Replacements in an antibody Fv against mouse CEACAM5

The target is the Ig-like V-type domain of the mouse cell adhesion molecule CEACAM5: GESVLLLVHNLPKNLQSLFWYKGVIAEEKSELIQHIIATSSSLPGPAHSGRETVYSNGSLLLQRVMQNDTGFYTLLTMSTDLKDEIAHVQLQ

The starting Fv, numbered sequentially along its heavy (H:) and light (L:) chains, is: VH: EVQLVQSGAEVKKPGSSVKVSCKASGYPFYLHAIHWVRQAPGQGLEWIGEIEARDGEPKYNQKFKDRATLTVDKSTSTAYMELSSLRSEDTAVYYCARGLGVYLDLGLAVWGQGTLVTVSS VL: DIQMTQSPSSVSASVGDRVTITCKASQSVYDDLAWYQQKPGKSPKLLIYKVGNLFSGVPSRFSDSGSGTDFTLTISSLQPEDFATYFCQQAYSSPWTFGGGTKVEIK

Predicted structure:
């Protein structure tokens, strides 16, 4: 039932977009939410539940956490230097 | 690393069709459009079109609309360009390329190695 | 379609020279312009996008300027590896169009 904030450290320079996924694989079916830096806007993905908010610092707020929300989440950051990065965060 | 690897060179007769493949790796394929650009020998670059990998929606340069078909196969992370009714002036190196941006393409940051298509009798 | 006109078509220059290439659009493309380098037998390589944005890994001797219809690419001190053909490209309007190219020769 409570909200959880999944924190991110060391966002890359020249960030253009970031994506959060449920699980360890950044695949379309698991996409929760995308955040577009240039427009400061977010777009829901196929796995979006209505409980996700992403902030410009990359953090994911998940409201009303349930037991099936536990496990790994994947952050994909995409930058204009093609040095895209993947980070994994575990929700317990 | 982001890579686009194209199918090999082809020799075709006038009136036939060619289908060039472009296999993407190093990024989630569904996030980016694939662009197609050609270059005739000793000539400049000509944009053929682009295809959004997420929904398979193509956009064409009107010059090629009736003869070009762009497709994607998300399961293999592969884009295809088919050009029909080939003529000798279609002899060119055909490139696939990926843009910088996810939302807006600002320039073509990653290019395949090119596929030479030669149309001769 | 927006026509992109490059000049000169070729230039001969010595190592260390400043080289300037111009590109003119038939109508405004704002700052949605990119520059590419292409060496013989190789794919084009992105140098600069959206006027003023140097792509990662591109040496700082490359710069561009302009807006609207008139644009320039400058190589501040030509190096032997800069022998190539350069293309401008507008990314404002479909279809994307390229300039005819400028061949830079080291002499």
């Amino acid at each position: 039932g409570e909200s959880v904030l999944l924190l991110v450290h060391n966002l890359p320079k020249n960030l253009q977009s970031l994506f959060w996924y449920k699980g360890v694989i950044a695949e379309e079916k698991s996409e929760l939410i995308q955040h577009i830096i240039a427009t400061s806007s977010s777009l829901p993905g196929p796995a979006h539940s209505g409980r996700e908010t992403v902030y410009s610092n990359g953090s994911l707020l998940l409201q009303r956490v349930m037991q099936n929300d536990t496990g790994f989440y994947t952050l994909l950051t995409m930058s204009t230097d093609l040095k895209d990065e993947i980070a994994h965060v575990q929700l317990q | 690393e982001v890579q686009l690897v194209q199918s090999g060179a082809e020799v075709k007769k006038p009136g036939s069709s060619v289908k060039v493949s472009c296999k993407a790796s190093g990024y989630p394929f569904y996030l980016h459009a694939i662009h197609w650009v050609r270059q005739a020998p000793g000539q400049g670059l000509e944009w053929i079109g682009e295809i959004e990998a997420r929904d398979g929606e193509p956009k064409y340069n009107q010059k090629f609309k009736d003869r070009a078909t762009l497709t994607v196969d998300k399961s293999t992370s592969t884009a295809y360009m088919e050009l029909s009714s080939l003529r000798s002036e279609d002899t060119a190196v055909y490139y696939c390329a990926r843009g910088l941006g996810v939302y807006l393409d600002l320039g073509l940051a990653v290019w395949g190695q090119g596929t030479l298509v030669t149309v001769s009798s | 379609d927006i026509q992109m006109t490059q000049s000169p078509s070729s230039v001969s220059a010595s190592v260390g020279d400043r080289v300037t290439i111009t590109c003119k659009a038939s109508q405004s493309v704002y700052d949605d312009l990119a520059w590419y380098q292409q060496k013989p037998g190789k794919s084009p390589k992105l140098l600069i996008y959206k006027v003023g944005n140097l792509f990662s890994g591109v040496p700082s001797r490359f710069s561009d300027s302009g807006s609207g219809t008139d644009f320039t690419l400058t190589i501040s001190s030509l190096q032997p590896e800069d022998f190539a053909t350069y293309f401008c490209q507008q990314a404002y309007s479909s279809p994307w169009t390229f300039g005819g190219g400028t061949k830079v020769e080291i002499k």

None of these binders was made or assayed; all structures and effects on binding are predictions.

1. In CDR-H1, H:Tyr30 hydrogen-bonds to target Tyr21 and Glu31 and lies against Glu27, Glu28 and Glu31, while H:Leu31 rests on target Phe19. What does H:Y30F/H:L31V do?

Result: Predicted affinity is far lower than for the starting design, and no reliable bound structure emerges. Phenylalanine lacks the hydroxyl that tyrosine offers this polar patch, a likely cause, although the shorter valine may contribute.

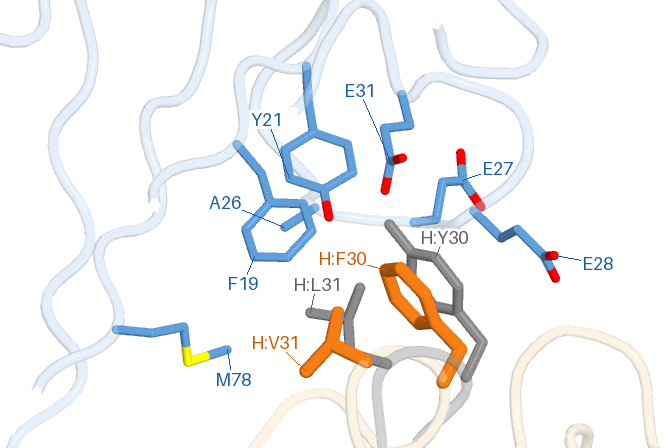
H:Y30F/H:L31V near target Phe19, Tyr21 and Glu31, with old side chains gray, new ones orange and target residues blue. Only one of the repeated predictions is pictured each time, with dashes for its possible hydrogen bonds; the discussion ignores those that don't recur across predictions.

2. H:Y30W alone puts a larger aromatic group where the tyrosine meets target Tyr21 and the glutamates. How does it compare with the starting design?

Result: The calculation strongly disfavors it and cannot place the binder with confidence. Tryptophan can donate a hydrogen bond, but its bulk and differently positioned donor probably fit this site poorly.

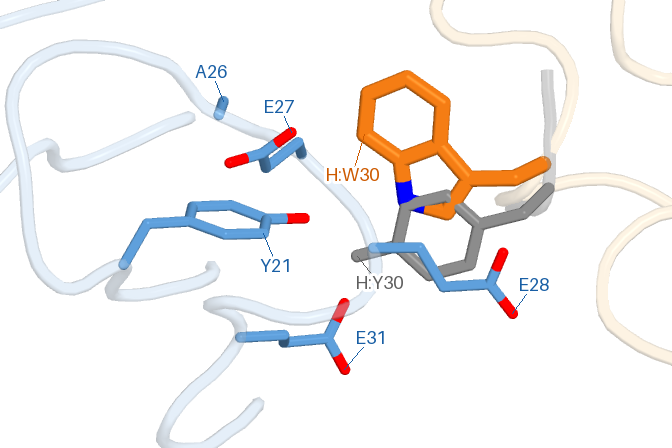
H:Y30W beside target Tyr21, Glu27, Glu28 and Glu31.

3. H:Tyr30 faces the target, whereas L:Ala91 in CDR-L3 makes no lasting contact with it. What follows from L:A91D?

Result: Predicted affinity is higher, and this design becomes the running best. The aspartate makes no lasting contact either, and L:Tyr49 loses its hydrogen bond to target Thr80. The contacts do not explain the gain.

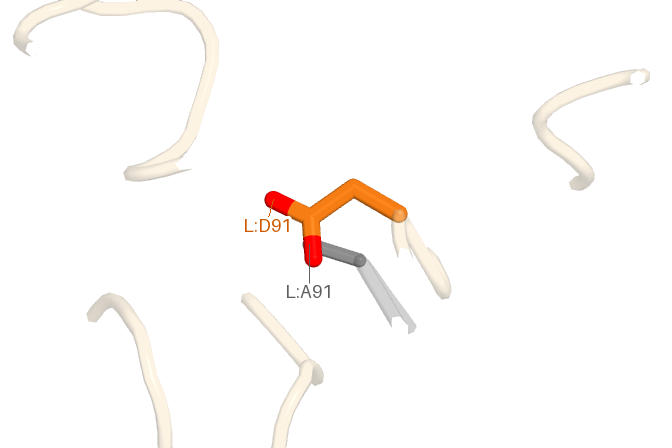
L:A91D, with no target residue near enough to draw.

4. H:Leu104 grazes target Ala38, L:Phe55 sits on target Leu82, and L:Ser56 touches target Asp81. How does H:L104Q/L:F55L/L:S56D fare?

Result: This step is computed to be unfavorable. H:Gln104 and L:Leu55 hold no steady contact. L:Asp56 forms a salt bridge with target Lys83 but also brings its negative charge close to Asp81. Repulsion and lost aromatic packing may together outweigh the new bridge.

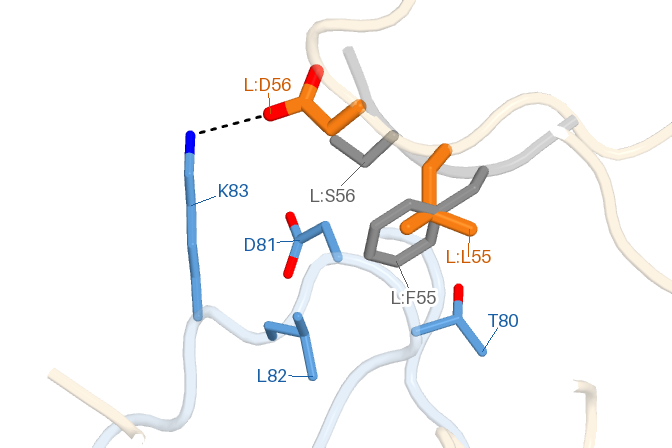
L:F55L/L:S56D near target Asp81, Leu82 and Lys83.

5. H:Y30N/L:S56Y exchanges the tyrosine bonded to target Tyr21 and Glu31 for a small amide, and enlarges the serine beside target Asp81. What is the effect?

Result: Predicted affinity is much lower, with no dependable binding geometry. Asparagine is polar but probably too short to reach the tyrosine's partners. The light-chain replacement's share cannot be separated out.

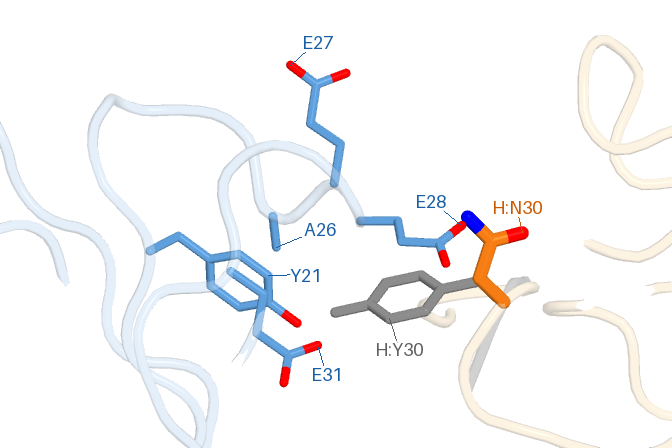
H:Y30N laid onto the earlier design's pose, near target Tyr21, Glu28 and Glu31.

6. H:Tyr30 lies among the target's glutamates, H:His32 contacts target Met78, and H:Gly101 brushes target Gln16. What happens with H:Y30R/H:H32A/H:G101I?

Result: The combination is heavily disfavored by the calculation, and its placement is uncertain. Arginine complements the acidic patch in charge, but may be a poor substitute for a rigid ring and hydroxyl. Either accompanying replacement could also be responsible.

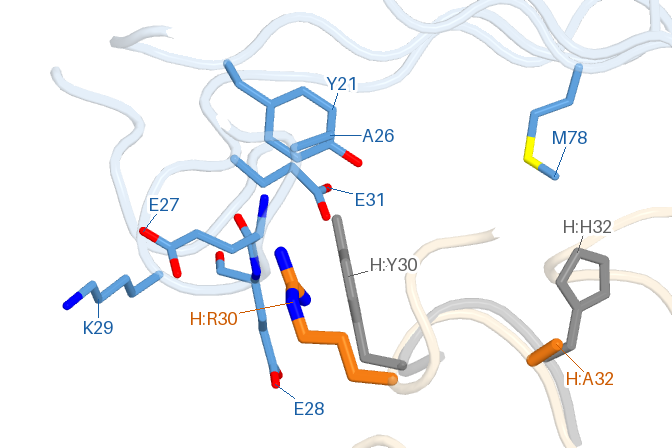
H:Y30R/H:H32A laid onto the earlier design's pose, near target Tyr21, Glu31 and Met78.

7. In the running best, H:Arg54 forms salt bridges with target Glu28 and Glu31, and H:Arg98 just reaches target Leu82. H:Tyr103 hydrogen-bonds to target Gln34 and covers Ile36 and Leu43. How does H:R54Y/H:R98L/H:Y103I compare?

Result: It is computed to be very unfavorable, and no trustworthy complex is obtained. Removing a positive charge from the target's acidic patch is a plausible cause, though this step does not isolate it.

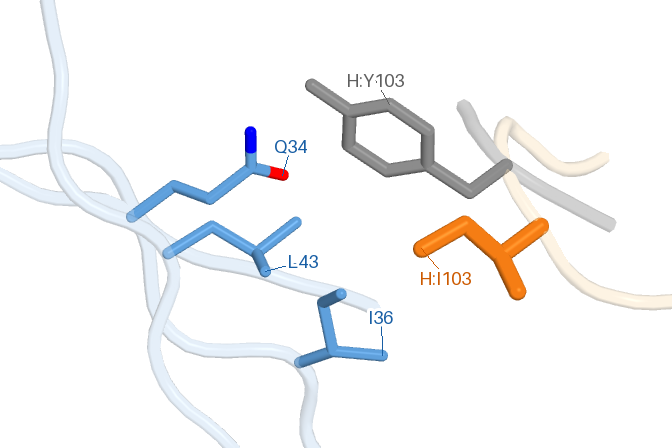
H:Y103I beside target Gln34, Ile36 and Leu43.

8. L:Pro95 in CDR-L3 has no persistent contact with the target. Does L:P95S change anything?

Result: Predicted affinity is about the same, so the running best keeps its proline. Serine also stays clear of the target, which suggests that the interface is indifferent to this exchange.

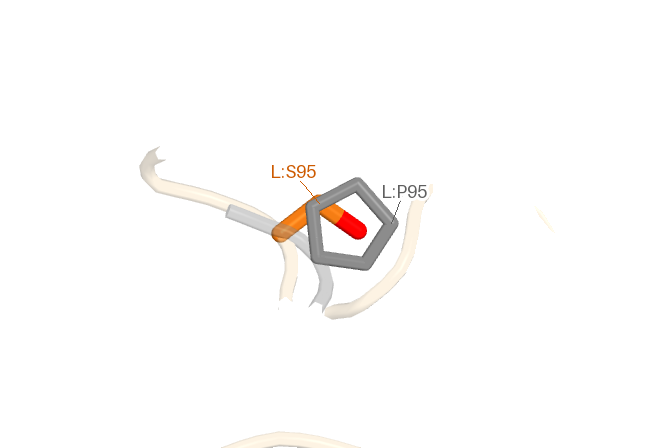
L:P95S, with no target residue close enough to show.

9. H:Leu31 contacts target Phe19 and Met78. H:Val102 also touches Met78 and bonds through its backbone to target Gln16, while H:Leu104 skims target Ala38. What does H:L31W/H:V102I/H:L104I do?

Result: The calculation disfavors it by a wide margin. H:Trp31 reaches target Phe19, Leu76 and Met78 and hydrogen-bonds to Tyr21, and H:Ile102 keeps the valine's contacts and adds Phe19. H:Ile104 has no steady partner, and H:Tyr30 loses target Glu27. The contacts do not readily explain so large a drop, though tryptophan may crowd the neighboring tyrosine.

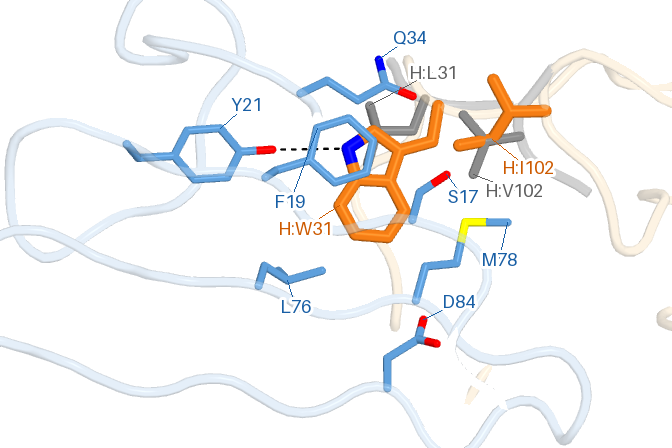
H:L31W/H:V102I near target Phe19, Tyr21, Leu76 and Met78.

10. H:L31A/H:H32Y shrinks the leucine on target Phe19 and Met78 and enlarges the histidine on Met78. Which way does the prediction move?

Result: Predicted affinity is far lower. H:Ala31 retains only Phe19, while H:Tyr32 still meets Met78. H:Pro28 gains contact with Met78, but H:Val102 loses it and H:Tyr30 leaves target Glu27. Alanine may underfill the hydrophobic patch, or the new tyrosine may shift the loop.

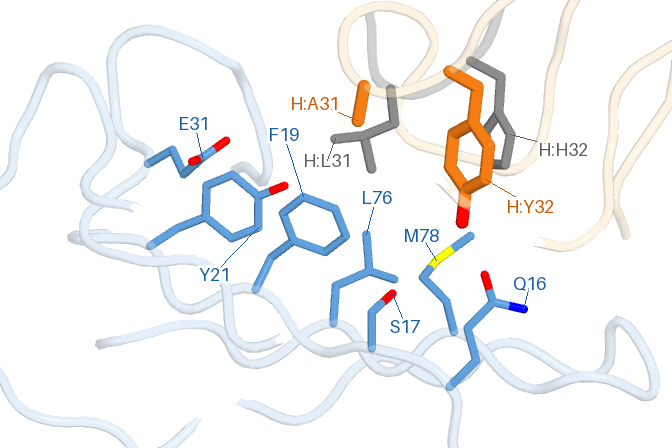
H:L31A/H:H32Y near target Phe19, Leu76 and Met78.

11. H:Pro28 rests on target Leu76, and H:Leu106 makes glancing contact with target Gln16. What comes of H:P28L/H:L106Y?

Result: The pair is favored by the calculation and joins L:A91D in the running best. H:Leu28 lies against target Ala26, H:Tyr106 hydrogen-bonds to Gln16, and L:Tyr49 regains its bond to target Thr80. The gain could come from the new packing or the added polar contacts, and neither replacement is tested alone.

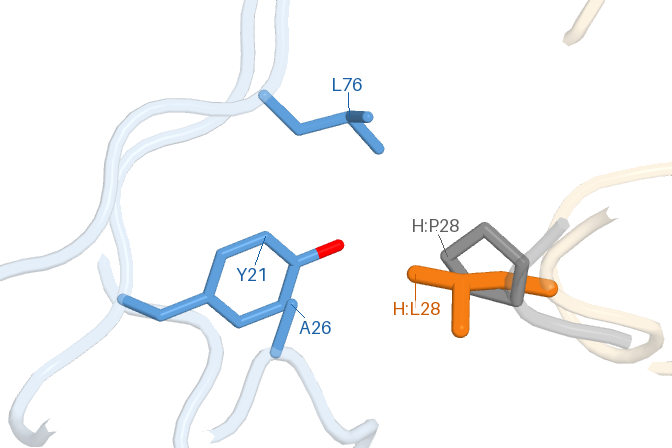
H:P28L near target Tyr21, Ala26 and Leu76.

12. H:Val102 now sits on target Phe19 and Met78, and L:Phe55 on target Leu82. How does H:V102W/L:F55M fare?

Result: This step is computed to be strongly unfavorable. H:Trp102 contacts target Phe19, Gln34 and Ile36 but leaves Met78, and L:Met55 hardly reaches Leu82. H:Tyr103 loses target Leu43, and L:Ser56 loses target Asp81. The bulky indole may displace CDR-H3, while flexible methionine seems to cover Leu82 less well than a flat ring.

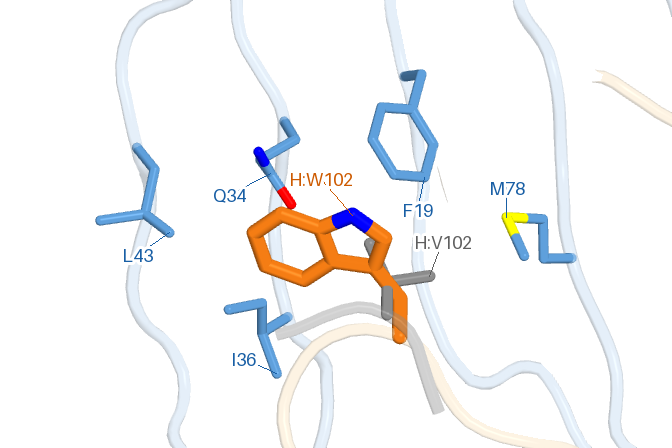
H:V102W among target Phe19, Gln34, Ile36 and Met78.

13. H:Leu100 lies against target Thr80 and Leu82, with a backbone hydrogen bond to Gln16. L:Tyr49 touches and bonds to Thr80, and L:Ser56 contacts target Asp81. What is the effect of H:L100K/L:Y49L/L:S56N?

Result: Predicted affinity is much lower. H:Lys100 preserves the leucine's contacts and adds a bond to the Thr80 backbone, but L:Leu49 and L:Asn56 make no steady contact, and H:Tyr106 loses its bond to Gln16. Weaker light-chain packing and the cost of partly burying a charge are both possible reasons.

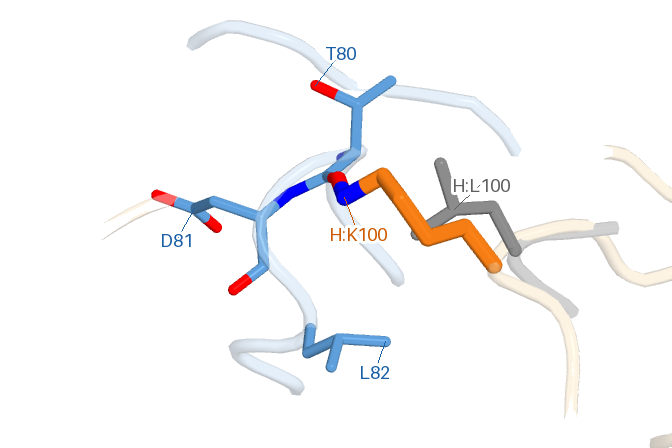
H:L100K beside target Thr80, Asp81 and Leu82.

14. H:Leu31 touches target Phe19 in the running best, and L:Val29 has no regular target partner. What does H:L31I/L:V29I do?

Result: The calculation finds little difference, and the replacements are not carried forward. H:Ile31 contacts target Phe19 and Met78, L:Ile29 remains unengaged, and the bond from H:Tyr106 to target Gln16 disappears. A nonpolar side chain of leucine's size appears to serve about equally well on this patch.

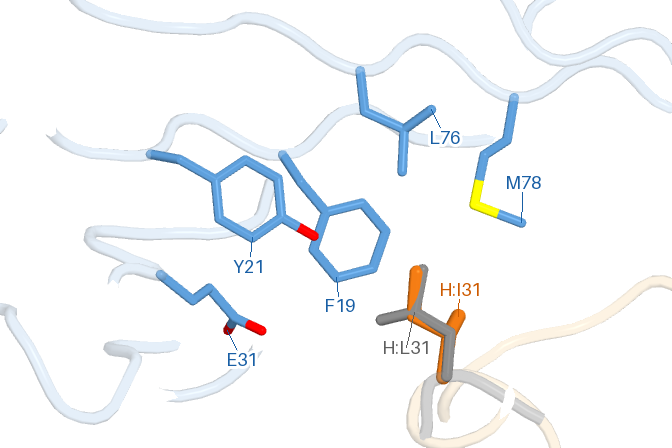
H:L31I near target Phe19, Tyr21 and Met78.

15. H:Tyr103 lies across target Ile36 and Leu43. What happens when H:Y103G removes its side chain?

Result: Predicted affinity is essentially unchanged, and the tyrosine stays in the running best. Glycine has no stable contact, and both H:Leu100 and H:Tyr106 lose their hydrogen bonds to target Gln16. These interactions apparently add little overall, or something the contacts do not show offsets their loss.

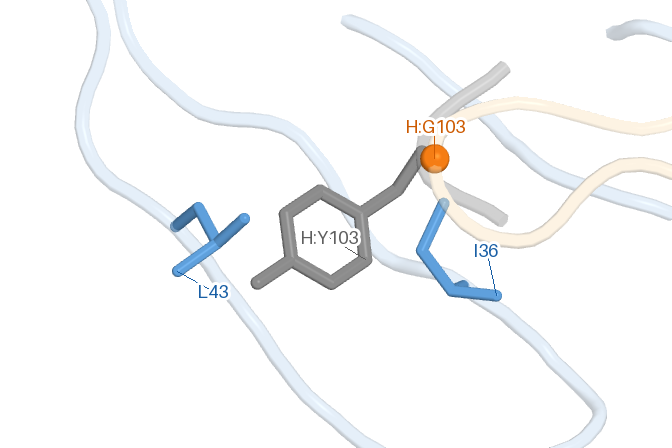
H:Y103G beside target Ile36 and Leu43.

16. H:Leu31 contacts target Phe19, H:Gly101 only brushes target Gln16, and H:Val102 rests on Phe19 and Met78. How does H:L31P/H:G101L/H:V102P compare?

Result: It is computed to be favorable and becomes the running best. H:Pro31 meets target Phe19 and Met78, H:Leu101 meets Gln16 and Met78, and H:Pro102 meets Met78. H:Tyr30, H:Tyr103 and H:Leu104 gain packing against target Tyr21, Gln34 and Ile36, respectively. H:Leu28 leaves target Ala26, and H:Leu100 and H:Tyr106 lose their bonds to Gln16. Enclosing the methionine in nonpolar groups may help, as may loops stiffened by proline, but the credit belongs to the set.

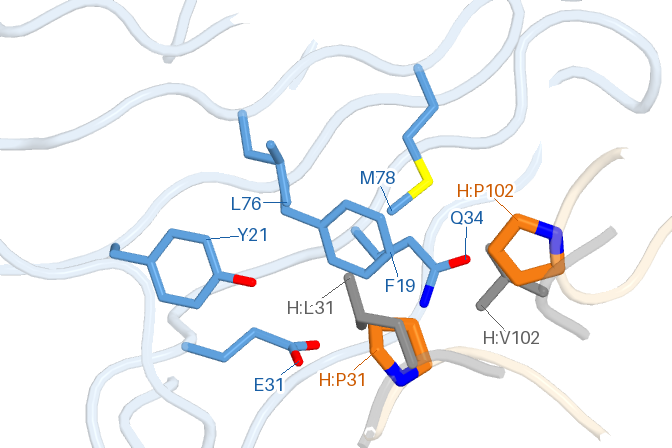
H:L31P/H:V102P near target Phe19, Tyr21, Gln34 and Met78.

The best design overall carries L:A91D, H:P28L/H:L106Y and H:L31P/H:G101L/H:V102P, and its predicted affinity is far higher than the starting design's. Its sequence is: VH: EVQLVQSGAEVKKPGSSVKVSCKASGYLFYPHAIHWVRQAPGQGLEWIGEIEARDGEPKYNQKFKDRATLTVDKSTSTAYMELSSLRSEDTAVYYCARGLLPYLDYGLAVWGQGTLVTVSS VL: DIQMTQSPSSVSASVGDRVTITCKASQSVYDDLAWYQQKPGKSPKLLIYKVGNLFSGVPSRFSDSGSGTDFTLTISSLQPEDFATYFCQQDYSSPWTFGGGTKVEIK

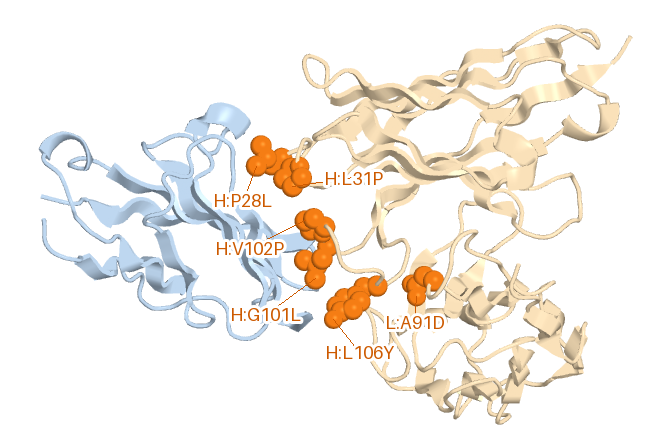
The whole final complex, with the target pale blue, the binder pale orange and side chains that differ from the start as orange spheres.

At the target's acidic patch, the predictions favor keeping H:Tyr30, whose ring and hydroxyl engage Tyr21 and Glu31. Every design that replaces it is strongly disfavored, although only tryptophan is tested alone. Positive charges appear to suit the same patch, with H:Arg54 paired to target Glu31 and H:Lys74 to Glu28.

Over target Phe19 and Met78, the predictions favor compact nonpolar side chains: leucine, isoleucine or proline at H:31 and valine or proline at H:102, with H:His32 retained and H:Leu101 accompanying the prolines. Around target Thr80, Asp81 and Leu82, they favor nonpolar H:Leu100, aromatic L:Tyr49 and L:Phe55, and small L:Ser56. H:Tyr103 and the hydrogen bonds to target Gln16 seem less important, while L:Asp91 is favored without any steady contact.

The choices to avoid, judging from combined replacements, are tryptophan at H:31 or H:102, alanine at H:31, loss of H:Arg54 or those light-chain rings, and a negative charge beside target Asp81.